# Substitutions in a nanobody directed at a hemerythrin domain-containing protein

The target was a hemerythrin domain-containing protein from Streptomycetaceae: MATNAKNAQNAQNAKTSKSYVDLTIMLVSHDAFRRDIRRLEKAAAGRAQSGPLDRGRVETGWEIFKTQLHIHHEGEDRDLWPRMAKGLAHRPDTLATLAELEAEHQRIDPLIARVDAAFADPGADSATLEQAVGEFGDCLVSHLEHEEQEGLPYVQEALSEKEWKAFTADQRESLGLTGAAEFFPWLLDEATPGNVRRINSFMPMPMRMALKTLWLPAYQARDSWTG

The starting nanobody, numbered sequentially rather than by an antibody scheme, was: EVQLLESGGGEVQPGGSLRLSCAASGFTFANSSISWYRQAPGKQREWVSHIKISGSTYYAESVKGRFTISRDNAKNTLYLQMSSLRAEDTAVYYCARPWIETREYGDVWGQGTLVTVKP

Here is the predicted structure of the unmutated complex.
Amino acid sequence: MATNAKNAQNAQNAKTSKSYVDLTIMLVSHDAFRRDIRRLEKAAAGRAQSGPLDRGRVETGWEIFKTQLHIHHEGEDRDLWPRMAKGLAHRPDTLATLAELEAEHQRIDPLIARVDAAFADPGADSATLEQAVGEFGDCLVSHLEHEEQEGLPYVQEALSEKEWKAFTADQRESLGLTGAAEFFPWLLDEATPGNVRRINSFMPMPMRMALKTLWLPAYQARDSWTG
Amino acid sequence: EVQLLESGGGEVQPGGSLRLSCAASGFTFANSSISWYRQAPGKQREWVSHIKISGSTYYAESVKGRFTISRDNAKNTLYLQMSSLRAEDTAVYYCARPWIETREYGDVWGQGTLVTVKP
Repeated sequence: MATNAKNAQNAQNAKTSKSYVDLTIMLVSHDAFRRDIRRLEKAAAGRAQSGPLDRGRVETGWEIFKTQLHIHHEGEDRDLWPRMAKGLAHRPDTLATLAELEAEHQRIDPLIARVDAAFADPGADSATLEQAVGEFGDCLVSHLEHEEQEGLPYVQEALSEKEWKAFTADQRESLGLTGAAEFFPWLLDEATPGNVRRINSFMPMPMRMALKTLWLPAYQARDSWTG
Repeated sequence: EVQLLESGGGEVQPGGSLRLSCAASGFTFANSSISWYRQAPGKQREWVSHIKISGSTYYAESVKGRFTISRDNAKNTLYLQMSSLRAEDTAVYYCARPWIETREYGDVWGQGTLVTVKP
């Protein structure tokens, strides 16, 4: 029996380092997806008691959700994962994770199609919709957890500060002003006050004014989910 | 508080073996993937091995076939079994995982355990 008394004497506290990577928008997007999954699950459970106006609000919310999910996954698959794979070429573990995450994006498409089919049948019973929504929700939540636990923690190791800024600039350019007008009100719906302040701090003042006076009212007027 | 504590280092002759341990606390170990890294004097820290939540294992080319990573989730402990040790394996070995807090990104590292392979 050999004890390593020298190494035991070197016991130390865990340390964190400051990071140029700010994942606030990414993580708040994941929160918004979880929020809308809960809204969708509630709508499926209450479908038998819902009228046409409530069903229309749910369909509007579902369409917004699908649009934002597609943009989110496309940005990851097109712009984030490839940059990470280049920076982590020496790490087969993270390369395997990135491939798994991309494959998970593909598995979500048929689950979305099943939810769409259930919504398209006005006579479909609530059990059919609940099953389709439950399977989709479980898959997406598991996928978001996988990203958060095994993918996103490696962004700073994968990307230099310059590369991270290039990625975020590419996301802003791809989104454009029209995309921003749809994305930010959706993102900030029910967000915590701390996250609202942080996300607003990324915006120039003209954009914050547009969000407050134009974009948020337009989002609210779409009357998604429940009013 | 998240804590990682490495142990099991020491002096060994070339061709020898050592088993490193990393005791973890302050987080759900079973739901975390975790790595071994090492840093030789005057060198940059390098990744050595990784074990995923699923149990899948991965190794740097320089250690593949000689090192085996494993975990015991009941004991919240990560292991690195090292065999066929060489002088170039001399380093301080660390277990580490990065994590994300709400608006901040960071890493958790232990203080390390020294492995010395005598020339």

All structures and effects on binding were computed predictions, not measurements.

## The CDR3 loop and the CDR2 contacts

When I100D/R103G was made in CDR3, predicted recognition of the target deteriorated relative to the parent, the best design at any given stage. Binder I100 had rested against target L23, L152 and P153, and R103 against target R198, whereas neither replacement held a steady contact. An aspartate probably suited that nonpolar patch poorly, although its effect could not be separated from that of the glycine.

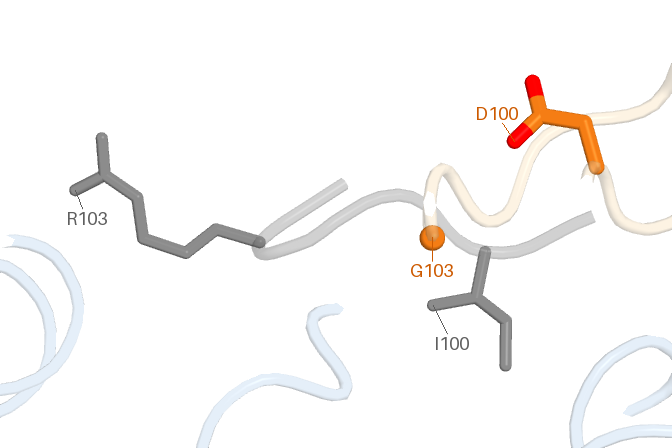
I100D/R103G is shown with the old binder laid onto the new pose, old side chains gray and new ones orange; target residues, blue elsewhere, are too distant to appear. In every panel, a dashed line is a polar contact in that particular model; the text goes by what most predictions agree on, which may be fewer bonds.

Relative to the parent, K52H in CDR2 was predicted to bind far worse. The lysine had formed a hydrogen bond to target T97 and a salt bridge with target E100, and the variant could not be placed reliably. Histidine, shorter and mostly uncharged, presumably failed to sustain these interactions.

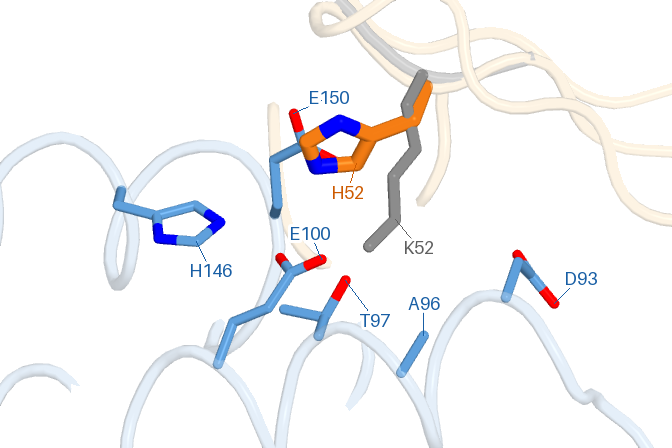
K52H is laid onto the parent's pose beside target D93, T97, E100 and E150.

The computed outcome of R103S was no real change in binding, and the parent was retained. Serine only grazed target D22, T24 and R198 in a shifted pose, which suggested that the arginine's contact with the like-charged R198 had contributed little.

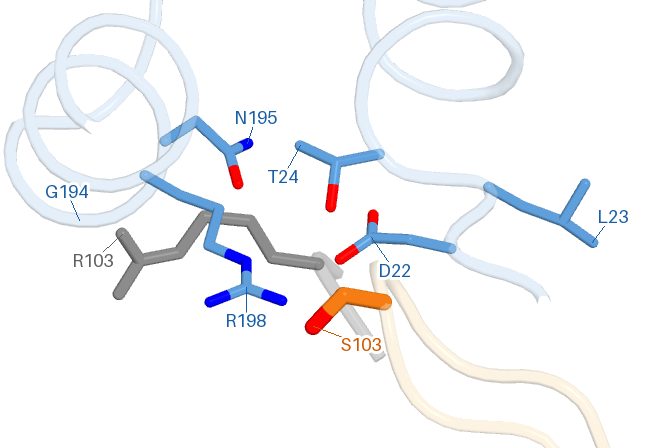
R103S is shown near target D22, T24, N195 and R198.

Modelled binding moved sharply downward after K52F. No dependable pose emerged, plausibly because a phenyl ring could offer neither a hydrogen bond to target T97 nor a countercharge to target E100.

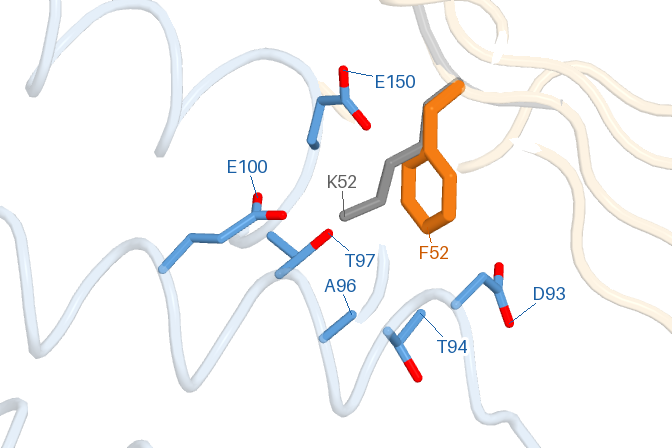
K52F is superimposed on the parent's pose near target D93, T97 and E100.

With I53H, predicted recognition continued essentially unaltered, and the substitution was not kept. Packing against target Q149 gave way to a glancing contact with target E150, so this CDR2 position appeared more tolerant than its neighbour.

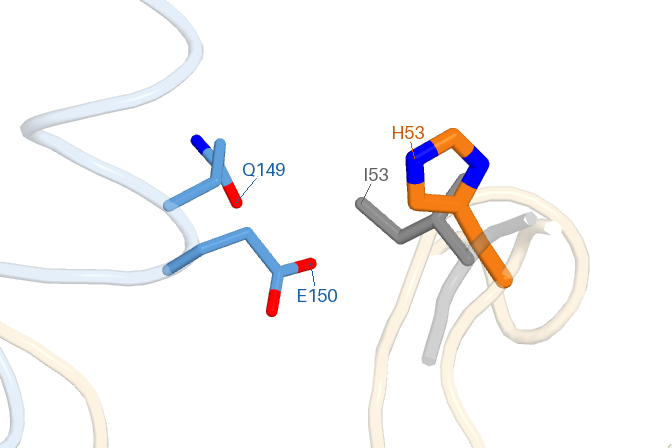
I53H is shown beside target Q149 and E150.

K52M was expected to bind far worse than the parent, and its placement was uncertain. Methionine approximates lysine in length and flexibility, so the result pointed to the charged amino group, which had engaged target T97 and E100, as the missing feature.

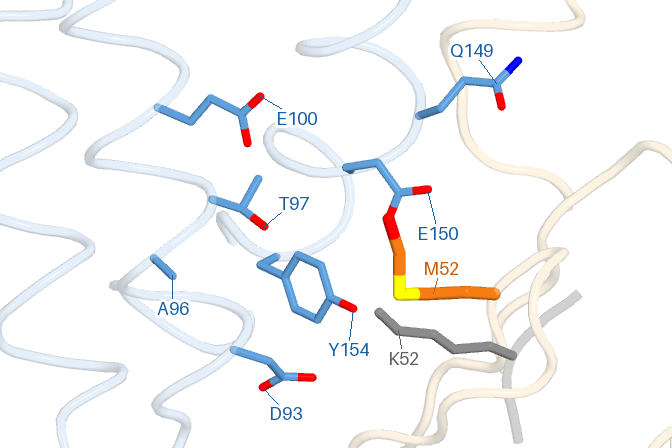
K52M is shown among target D93, T97, E100, E150 and Y154.

The outcome of K52F/Y105L was a large predicted loss of binding, without a credible pose. In the parent, CDR3 residue Y105 had hydrogen-bonded to the backbone of target P153 and Y154 and lain against P153 and Q156. Because K52F alone had been so damaging, little could be inferred about the leucine.

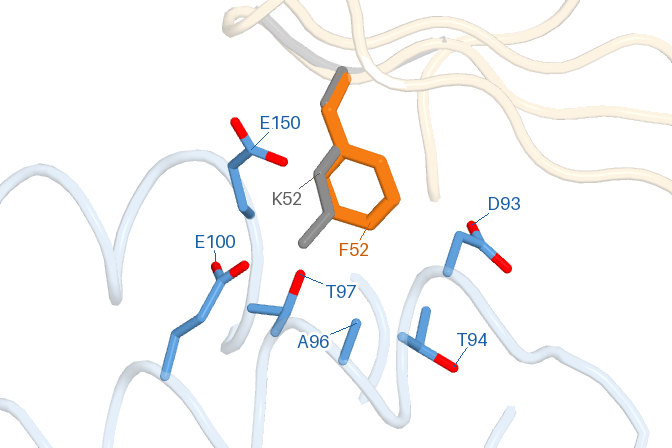
K52F from this variant is laid onto the parent's pose near target T97 and E100.

After K52T/Y58T/P98W/Y105I, computed binding fell steeply. Besides the contacts of K52 and Y105, the substitutions put at risk those of Y58 with target P92, D93 and A96, and of P98 with target P153 and Y154. No trustworthy complex was obtained, and removal of the lysine may have been sufficient cause.

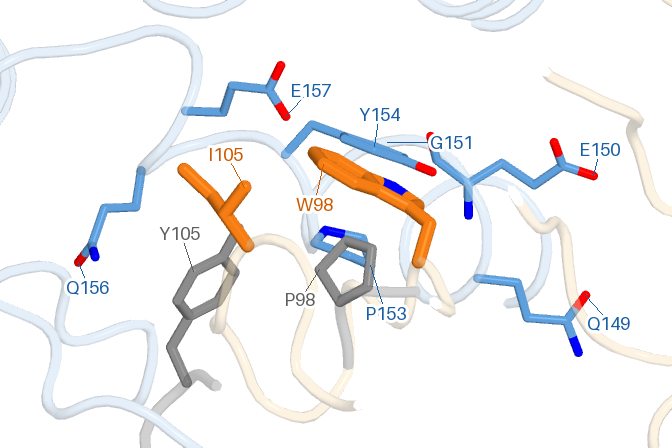
Y105I and P98W are overlaid on the parent's pose beside target P153, Y154 and Q156.

## Contacts across the three loops

When N31R/W99Y was made, predicted recognition improved, and the variant became the parent. In CDR1, N31 had only brushed target Q149, whereas R31 formed a salt bridge with target E145. Position 99 stayed marginal, with the tyrosine skimming target K15 and P153. The pose also shifted, adding contacts from S33 and the I53 backbone to target E150, and from Y105 to target V21. The new charge pair was a plausible contributor, but neither substitution was tested alone.

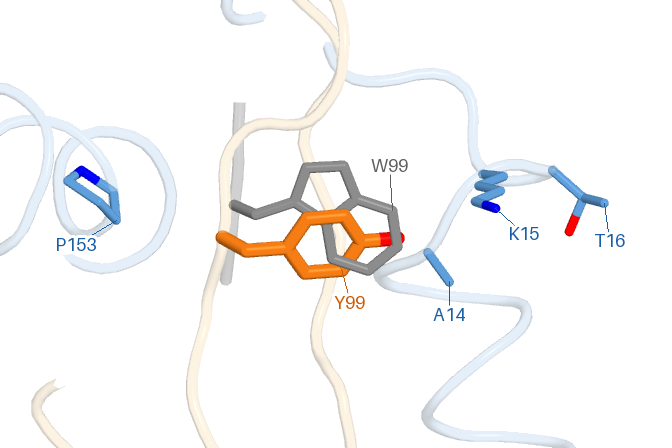
W99Y is shown with target A14, K15, T16 and P153.

Relative to this parent, K52H/Y58H was predicted to bind far worse. The variant, which could not be positioned with confidence, lacked both the lysine that paired with target E100 and the tyrosine that covered target P92, D93 and A96. This echoed K52H alone and left the cost of Y58H unresolved.

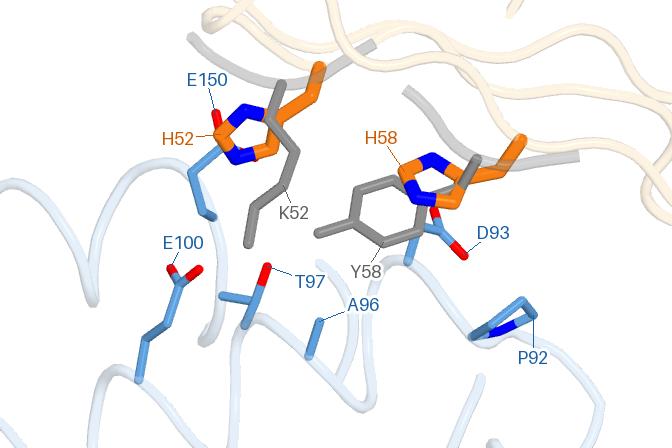
K52H/Y58H is shown near target P92, D93, A96, T97 and E100.

## CDR3 and the target's N-terminal segment

The modelled outcome of E101W was a large loss of binding. Neither residue touched the target steadily, so direct contacts did not explain the result. The pose shifted, however, and I100 parted from target L23 and L152, as did Y105 from target V21. The bulky indole may have displaced the loop.

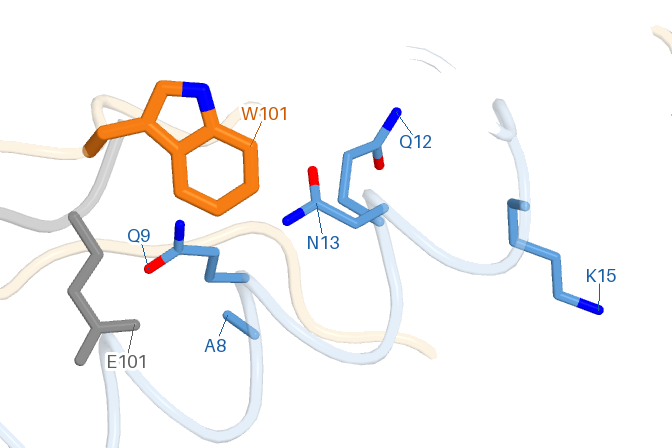
E101W is shown near target Q9, Q12, N13 and K15.

Predicted binding moved strongly upward after Y105V, which was carried forward. The tyrosine had contacted target V21, L23, P153 and Q156 and hydrogen-bonded to the backbone of target L152. Valine kept the packing against L23, P153 and Q156, while its backbone formed a hydrogen bond to target S19. Nearby, R103 gained contacts with target D22 and T24 and a main-chain hydrogen bond with target L23. The smaller, β-branched residue probably let CDR3 lie closer to this segment while still covering the nonpolar patch.

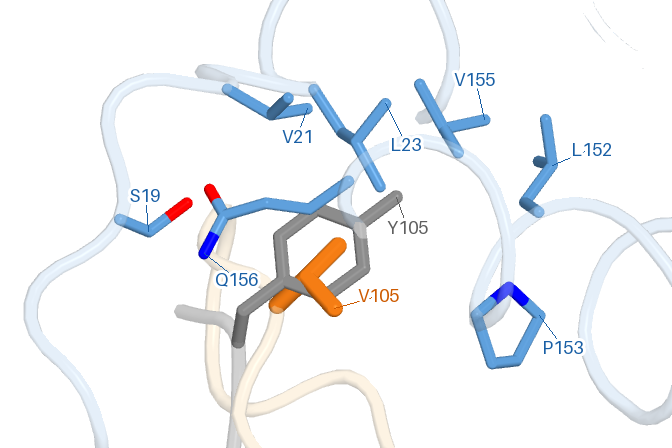
Y105V is shown among target S19, V21, L23, P153 and Q156.

With R31N/T102D/R103Y/G106Y, computed recognition improved, and this variant became the parent. R103 had formed a salt bridge with target D22 but sat close to the positive target R198. Y103 kept the main-chain bond, spread over target T24, L27, V28 and R198, and hydrogen-bonded to target N195. Y106 lay along target K15, T16 and S17, where glycine had scarcely reached T16.

Position 102 remained peripheral, trading a faint contact with target L27 for one with R198, and the return to N31 gave up the salt bridge to target E145. Elsewhere, Y99 and E101 engaged target K15, and the V105 backbone bonded to target S17. The added aromatic packing and relief of charge repulsion may have outweighed the lost salt bridges, though no single substitution could be credited.

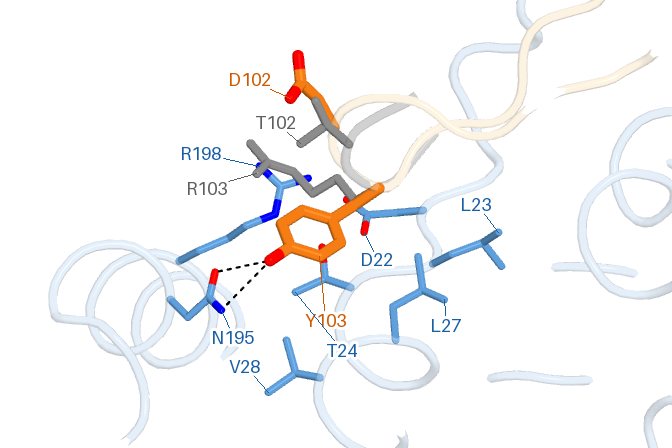
R103Y and T102D are shown with target T24, L27, V28, N195 and R198.

N31S/Y103E/Y106F/D107Y was expected to bind worse than its parent. E103 retained the main-chain bond to target L23 but lost target V28, N195 and R198, and F106 no longer packed against target T16. Y107 kept the backbone pairing with T16 while exchanging a hydrogen bond to target Q156 for one to E157. S31, like asparagine, hardly met target Q149. Reduced packing at position 103 was one likely cause, alongside lost contacts between I100 and target L152 and between V105 and target S17.

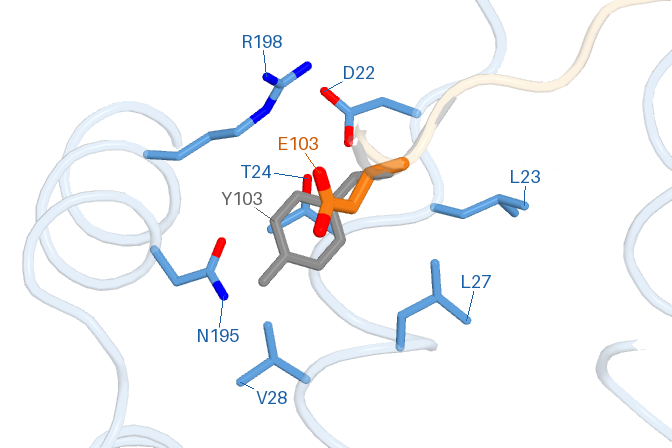
Y103E is shown beside target L23, T24, L27, V28, N195 and R198.

The outcome of I53H/Y99K/E101Y/V105S was a large predicted loss of binding. Target K15 lost its hydrogen bond from Y99 and its salt bridge with E101; Y101 merely leaned on it, and the like-charged K99 made no steady contact. S105 only skirted target L152, P153 and Q156, and H53 barely reached target E150. In the shifted pose, D107 also lost its backbone pairing with target T16. Poorer charge matching and weaker nonpolar packing may both have contributed.

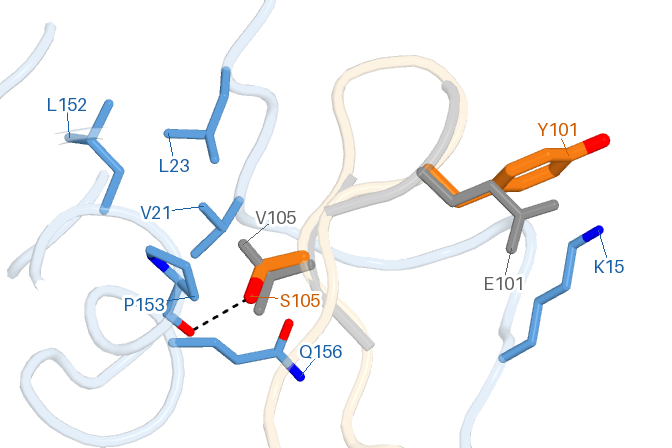
V105S and E101Y are shown with target K15, L23, L152, P153 and Q156.

## The interface as a whole

The best design arose from R31N/T102D/R103Y/G106Y and differed from the start by W99Y/T102D/R103Y/Y105V/G106Y. It was predicted to bind far better than the starting nanobody, through a confidently modelled interface.

Its sequence was: EVQLLESGGGEVQPGGSLRLSCAASGFTFANSSISWYRQAPGKQREWVSHIKISGSTYYAESVKGRFTISRDNAKNTLYLQMSSLRAEDTAVYYCARPYIEDYEVYDVWGQGTLVTVKP

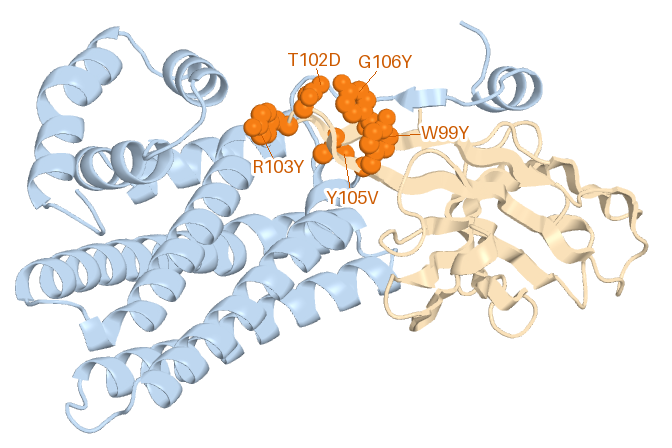
The final complex is shown with the target pale blue, the binder pale orange and side chains that differ from the start as orange spheres.

In CDR2, the predictions favored lysine at position 52, facing target T97 and E100; every variant that replaced it fared far worse. Around it, Y58 covered target P92, D93 and A96, while S35, Y37, W47 and H50, which were never varied, engaged target R91 to D93.

In CDR3, they favored nonpolar side chains against target L23 and P153, namely isoleucine at 100 and, on the clearest evidence, a compact valine at 105. Combined substitutions also supported tyrosines at 103 and 106, and polar or acidic partners for target K15 at 99 and 101. Main-chain hydrogen bonds from binder 103, 105, 107 and 109 tied this region to the target's N-terminal segment. The predictions argued against losing the charge at 52, against tryptophan at 101 and, less certainly, against acidic or small polar residues at 100 and 105 and glutamate in place of Y103.